User: The target is CheX, a chemotaxis protein from a Gammaproteobacteria bacterium, and the binder is an 87-residue minibinder.

Target sequence: MINEQELSVFVESALEFFYKNTGIAASMDEPRIELIDPPIRDVVGLIEISGVAKGFVYTTAKREDITHLLNAMGEKEVDGFMIQDIVGELASIISSNARHKFGDKFKVSVPKILVPGGRKVMETSLTVLVLPIRWRSAVFEVVIGVELDHQEMSHEQHIE

Starting binder sequence: ETERARRLRGFDYDRFYGEPVPETLEELLANYLELFAVVQEAAAYAREPVDDPDEAARRRALLLEATRAANDVLRSLGKRWNERQAQ

Co-folded model of the target and the binder:
Amino acid sequence: MINEQELSVFVESALEFFYKNTGIAASMDEPRIELIDPPIRDVVGLIEISGVAKGFVYTTAKREDITHLLNAMGEKEVDGFMIQDIVGELASIISSNARHKFGDKFKVSVPKILVPGGRKVMETSLTVLVLPIRWRSAVFEVVIGVELDHQEMSHEQHIE
Amino acid sequence: ETERARRLRGFDYDRFYGEPVPETLEELLANYLELFAVVQEAAAYAREPVDDPDEAARRRALLLEATRAANDVLRSLGKRWNERQAQ
Repeated sequence: MINEQELSVFVESALEFFYKNTGIAASMDEPRIELIDPPIRDVVGLIEISGVAKGFVYTTAKREDITHLLNAMGEKEVDGFMIQDIVGELASIISSNARHKFGDKFKVSVPKILVPGGRKVMETSLTVLVLPIRWRSAVFEVVIGVELDHQEMSHEQHIE
Repeated sequence: ETERARRLRGFDYDRFYGEPVPETLEELLANYLELFAVVQEAAAYAREPVDDPDEAARRRALLLEATRAANDVLRSLGKRWNERQAQ
């Protein structure tokens, strides 16, 4: 089962990204469970999780919100490669911190950057947690879809 | 019907309400993780094909009840994460 410390890595990694790159703290709007239509905006940074739990974490934002971030970082003219690159950096930080924190417990993929055009990017059967991260007027959503392990109820104490 | 169906129909949501005791971030996360597991089980139950529309409605109601409880805890979690960030 994914625990409190493991869930916090995803939240803190996303918040850290904005402060490190801009000196301006992000905040979290109301998190929610999404059952049917997880948010998919213009760009997605997808991280796949395997090991003791299976699932994904992804980040997503609208091009205009990504552009606002890039402008604050000093980019006057923003193109599609820059937009994909900065979403990739956010996903990379999340992936790196997860690998560091979890070691052998989880395997965490390298990020995959997608420009879905309104298409579904992962299985819709998983219940997801949506963390809307607000930085100034921009919103970046972190979406977590991890299956919980039911083994805890039939746990073997210690067998020698 | 399975142990899943019995567990979902008998789940005690009241222990997540009405406590005047302040909750820490750790306690809120533990409550959330427990409720999220219920949401996942209820979602799987609601997705199973069923011919009886009354039974389908009951399963959707179980899912909505679990989801509402989890979202109430998430609201508190969001506030506590923001408070920790402001330190």

What is the site like?

Advisor: It spans the target's N-terminal helix and neighbouring strands and loops, mixing hydrophobic side chains with acidic ones. The binder meets it mainly through its third and fourth helices. All structures and outcomes here are computed predictions, with no experimental measurement behind them. Each variant is compared with the baseline, the best design up to that point.

User: In the binder's third helix, L33 rests against target N3, and A37 grazes target L148. State whether L33F with A37G is favourable or unfavourable for binding.

Advisor: Unfavourable, in the prediction, so neither edit is kept. Binder F33 reaches target M1, I2, N3, E4 and L7, while G37 has no steady contact. Binder W81 gains target S8, and binder N82 stops packing against target M28. The ring may be too bulky, or glycine may destabilise the helix, but this variant cannot separate the two.

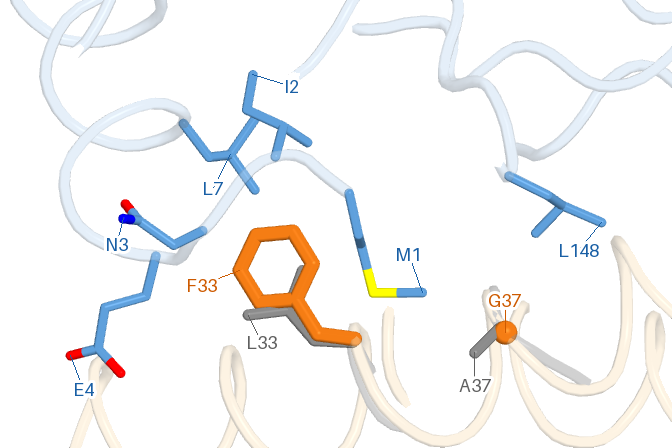
L33F with A37G near target M1, I2, N3, E4, L7 and L148, with old side chains gray, new ones orange and target residues blue. Each close-up shows one of several predicted models, with close polar atoms joined by dashes; the description keeps to bonds found in a majority of the models.

User: Binder L29, in the same helix, lies against target E4. How does L29M look for binding?

Advisor: Unremarkable, with predicted binding about unchanged, so leucine stays. Methionine keeps target E4 and adds L7. One medium-sized hydrophobic side chain seems to serve as well as the other.

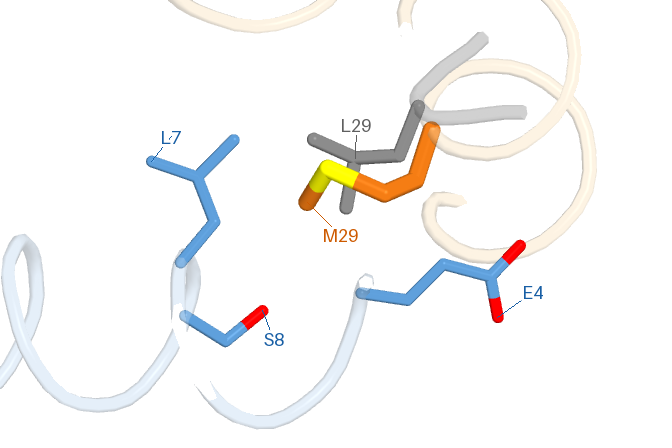
L29M with target E4, L7 and S8.

User: Binder T67, in the fourth helix, touches target L35. Does T67L weaken binding?

Advisor: Yes, it is predicted to, and threonine stays. The variant cannot be placed on the target with confidence, so its contacts are unknown. Leucine may be too large for this spot, but that is a guess.

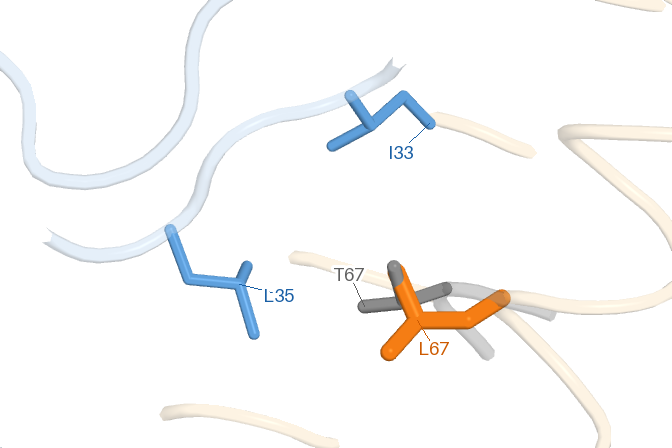
T67L with target I33 and L35.

User: Further along that helix, binder R75 packs against target E30 and forms a salt bridge with it. Does R75H weaken or strengthen the association?

Advisor: It strengthens the predicted association greatly, and this variant becomes the baseline. Histidine still lies against target E30, with a hydrogen bond replacing the salt bridge. A shorter, less flexible side chain may cost less to hold in place, and exposed salt bridges often contribute little. The contacts alone do not explain so large a gain.

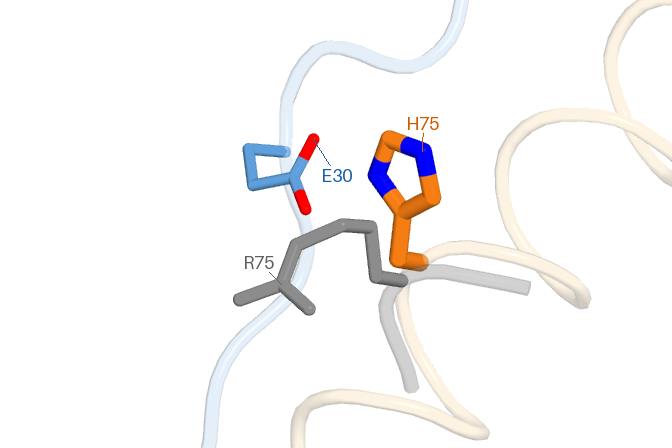
R75H with target E30.

User: In the binder's third helix, Y32 contacts target L7, I33 and L129, while E41 has no steady partner. Would Y32F with E41W bind any differently from the baseline?

Advisor: Yes, it is expected to bind more strongly, and both edits enter the baseline. Binder F32 keeps the tyrosine's partners, W41 settles against target H150 and M153, and binder F36 gains target V128. Tryptophan offers a broad surface for extending the interface, though this comparison alone cannot credit either edit.

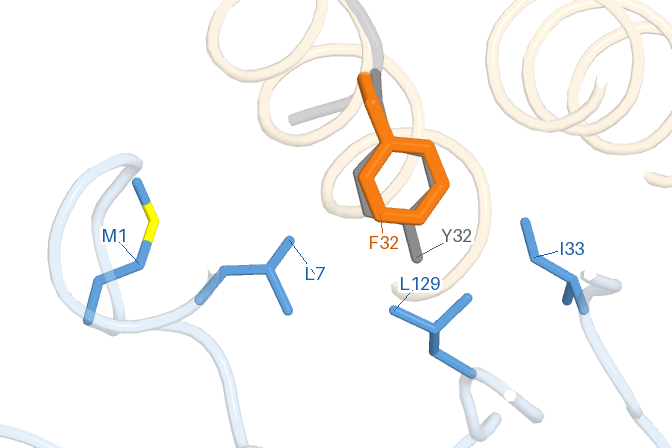
Y32F with target M1, L7, I33 and L129.

User: Binder L33 now touches target N3 and E4. I would like to know how L33F alone compares with the baseline in affinity.

Advisor: It falls far short in predicted affinity and is dropped. The ring touches target I2, N3, E4, L7 and L148, but binder L29 and F32 lose target L7, and binder A30 loses target E4. Phenylalanine probably crowds its neighbours away from the target's helix. That could also account for the earlier result with A37G.

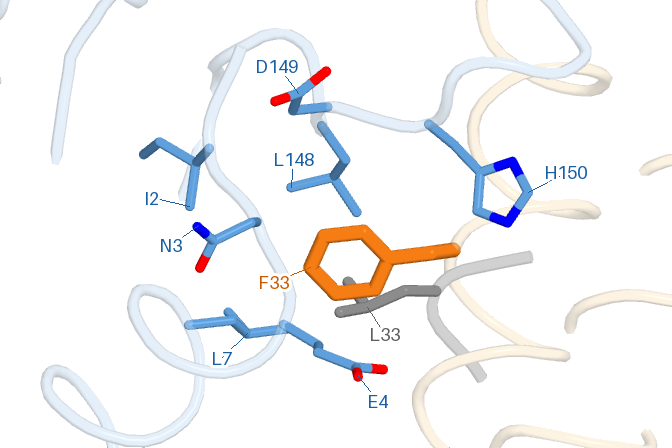
L33F with target I2, N3, E4, L7, L148, D149 and H150.

User: Binder A30 sits against target E4. Is A30V favourable or unfavourable for binding?

Advisor: Neither; it looks neutral in the prediction, and alanine stays. Valine keeps target E4, while binder L33 gains target L7 and binder W41 loses target H150. There appears to be room for a little more bulk, but little reward for it beside a glutamate.

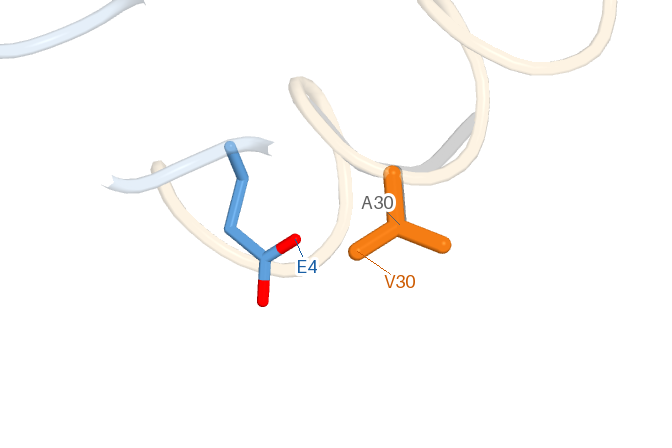
A30V with target E4.

User: In this baseline, binder L29 touches target E4 and L7. How does L29I look for binding?

Advisor: Predicted binding is much the same, so leucine remains. Isoleucine holds both partners, although binder F32 loses target L7 and binder W41 loses target H150. Together with the methionine result, this suggests the position tolerates different shapes of similar size.

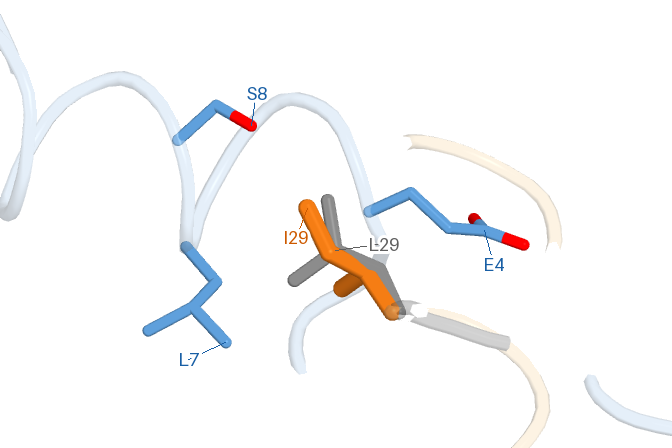
L29I with target E4, L7 and S8.

User: Binder F32 lies against target L7, I33 and L129. Does restoring tyrosine with F32Y weaken binding?

Advisor: No, it greatly strengthens predicted binding and gives a new baseline. The binder shifts on the target, and Y32 now meets target P31 and L131. Binder L25 gains target V11 and E12, and binder E26 gains target Q5. Meanwhile binder L29 loses target E4, binder L74 loses target L129, and binder H75 gives up its hydrogen bond to target E30.

The hydroxyl may favour this new seating, though no hydrogen bond from it shows up, and tyrosine did not sit this way before W41 was present. This design differs from the R75H baseline only by E41W, so the tryptophan earns credit for the net gain between them.

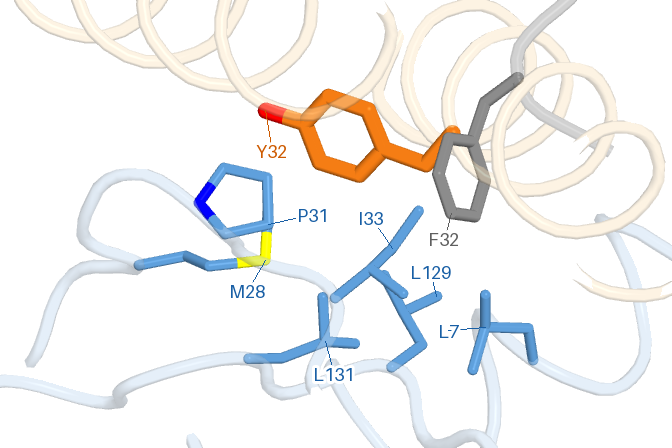
F32Y with target L7, M28, P31, I33, L129 and L131.

User: Binder E3, in the first helix, has no steady target contact. Does E3F weaken or strengthen the association?

Advisor: It does neither in the prediction and is not kept. The ring only brushes target E156 and E160. Binder L29 trades target V11 for E4, and binder H75 loses target E30. This acidic fringe probably offers a hydrophobic ring little to bury itself against.

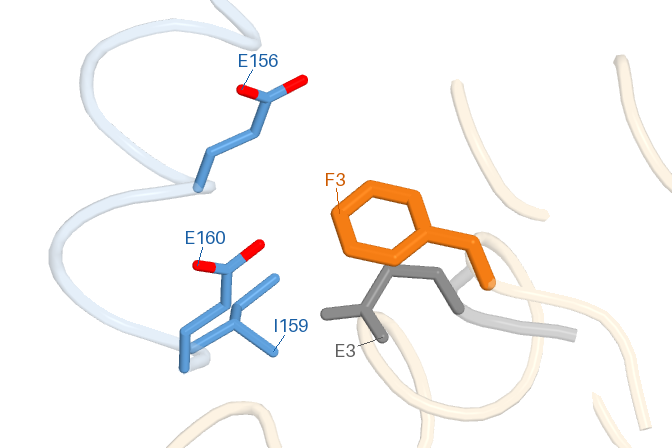
E3F with target E156, I159 and E160.

User: Binder A44, in the third helix, has no steady partner. Binder N71, in the fourth, packs against target I33 and hydrogen-bonds to its backbone. Would A44L with N71W bind any differently from the baseline?

Advisor: Yes, more weakly according to the prediction, so both edits are dropped. Binder L44 reaches target L148, and binder R47 gains a hydrogen bond to the backbone of target L35, but W71 holds no steady contact. Binder L74 also loses target R32, and binder H75 and K79 lose target E30. Losing a compact amide that pairs with the target's strand is a plausible cause, though neither edit is isolated.

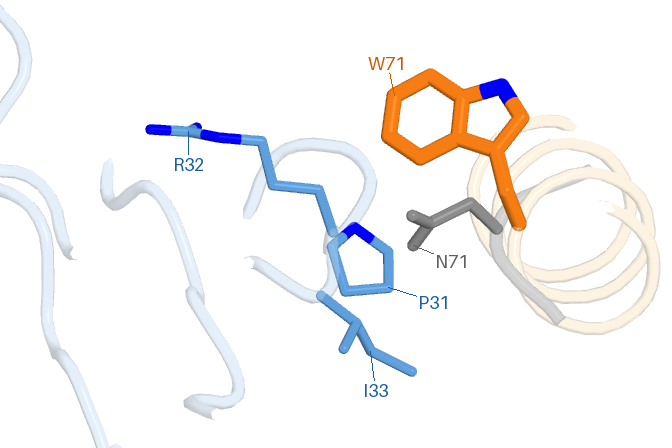
N71W with target P31, R32 and I33.

User: Back at binder E3, which lacks a steady partner, how does E3K compare with the baseline in affinity?

Advisor: It matches the baseline closely in predicted affinity, and glutamate stays. Lysine finds no lasting partner despite the target's nearby glutamates, and binder K79 loses target E30. With acidic, aromatic and basic residues faring alike, this position seems too peripheral to matter.

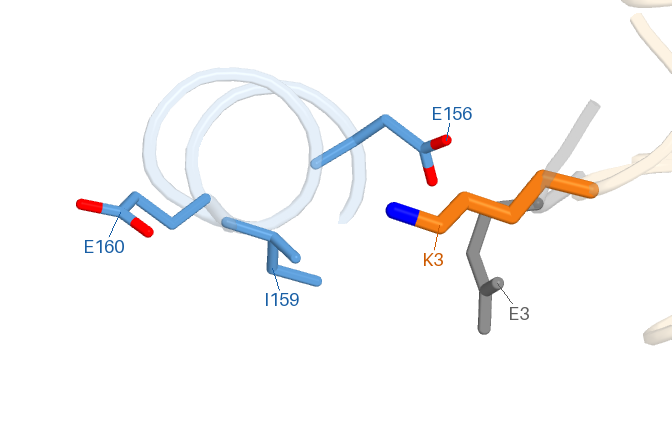
E3K with target E156, I159 and E160.

User: Binder E26, in the third helix, rests against target Q5. State whether E26A is favourable or unfavourable for binding.

Advisor: Neither; the computed effect is neutral, and the baseline stands. Alanine only skims target E4, Q5 and S8. The glutamate's contact therefore seems to contribute little.

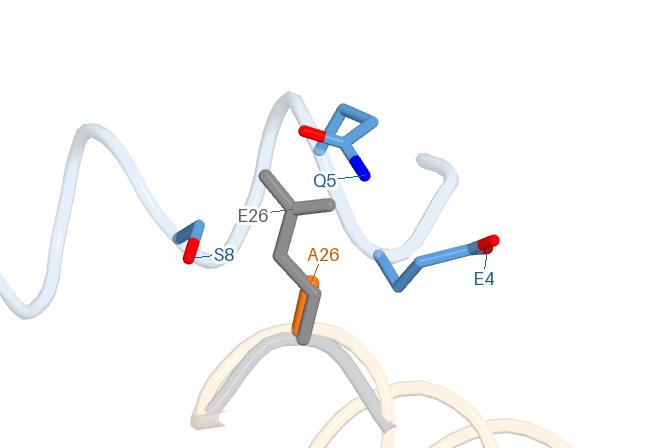
E26A with target E4, Q5 and S8.

User: Binder R7, in the first helix, touches target I159, and binder L74, in the fourth, covers target P31, R32 and I33. How does R7S with L74K look for binding?

Advisor: Very poor; predicted binding deteriorates sharply, and neither edit is kept. Binder S7 has no steady contact, and K74 merely grazes target E30, P31 and R32. The binder shifts: its Y32 returns to target I33 and L129 and its L29 to target E4, while its L25 loses target V11 and E12 and its E26 loses target Q5. Putting a charge where leucine covered a largely nonpolar patch is a likely cause, but R7S may share the blame.

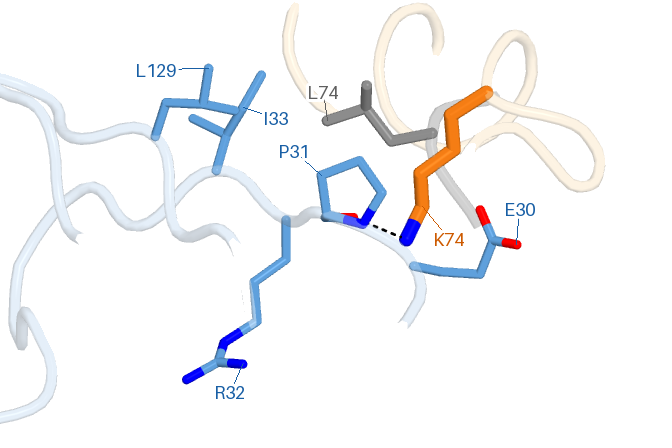
L74K with target E30, P31, R32, I33 and L129.

User: Binder A43, in the third helix, makes only slight contact with target T127. Does A43R weaken binding?

Advisor: No, predicted binding looks unaffected, so alanine stays. Arginine packs against target L35 and hydrogen-bonds to target T127 and the backbones of L35 and S125. The cost of stripping water from a long, charged side chain and holding it still may cancel what those bonds provide.

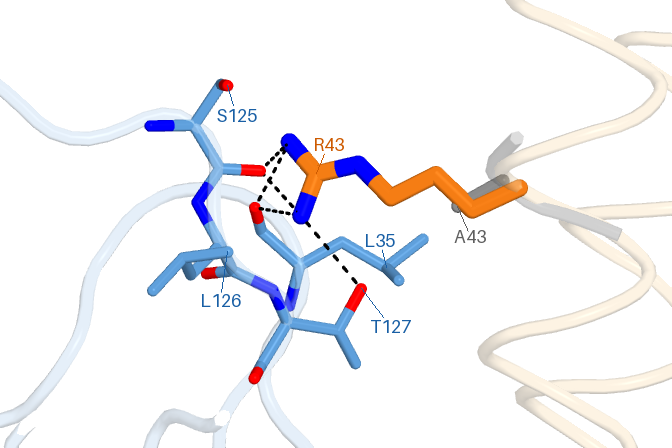
A43R with target L35, S125, L126 and T127.

User: Which design is best overall?

Advisor: It is the baseline reached with F32Y, which differs from the start only by E41W and R75H. It is predicted to bind far better than the starting design, with a confidently modelled interface.

Final binder sequence: ETERARRLRGFDYDRFYGEPVPETLEELLANYLELFAVVQWAAAYAREPVDDPDEAARRRALLLEATRAANDVLHSLGKRWNERQAQ

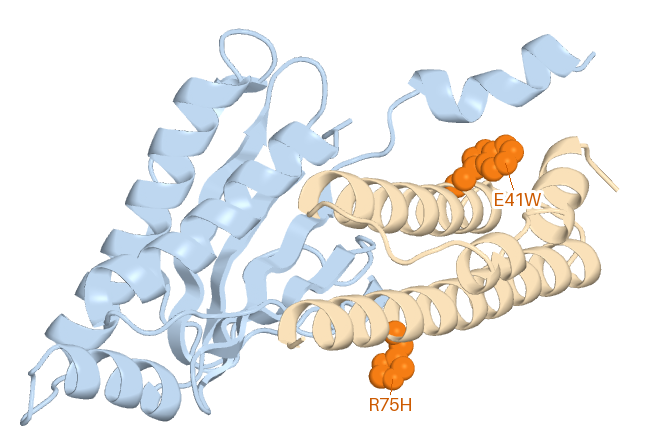
The whole final complex, with the target pale blue, the binder pale orange and the side chains that differ from the start as orange spheres.

User: What does this target want from a binder?

Advisor: The predictions favour a mostly hydrophobic face on the binder's third helix. Binder L25, L29 and L33 line the target's N-terminal helix, with methionine or isoleucine also tolerated at 29 in the baselines where they appear. Binder F36 and V39 cover target I33, and F36 extends to target T127, V128 and L129. Tryptophan is favoured at binder 41, against target M153, and alongside it tyrosine is preferred to phenylalanine at binder 32, against target P31 and L131.

On the binder's fourth helix, the predictions favour histidine over arginine at 75, beside target E30, and threonine over leucine at 67, beside target L35. Binder N71 and N82 hydrogen-bond to the backbones of target I33 and M28, and binder L74 covers target P31 through I33. Keeping a small amide at 71 and a hydrophobic side chain at 74 looks prudent, although that evidence comes from paired edits.

The clearest thing to avoid is phenylalanine at binder 33, while the edits at binder 3, 26, 30 and 43 make little difference. Extra contacts alone do not raise predicted affinity here, and the predictions favour side chains that fit without displacing their neighbours.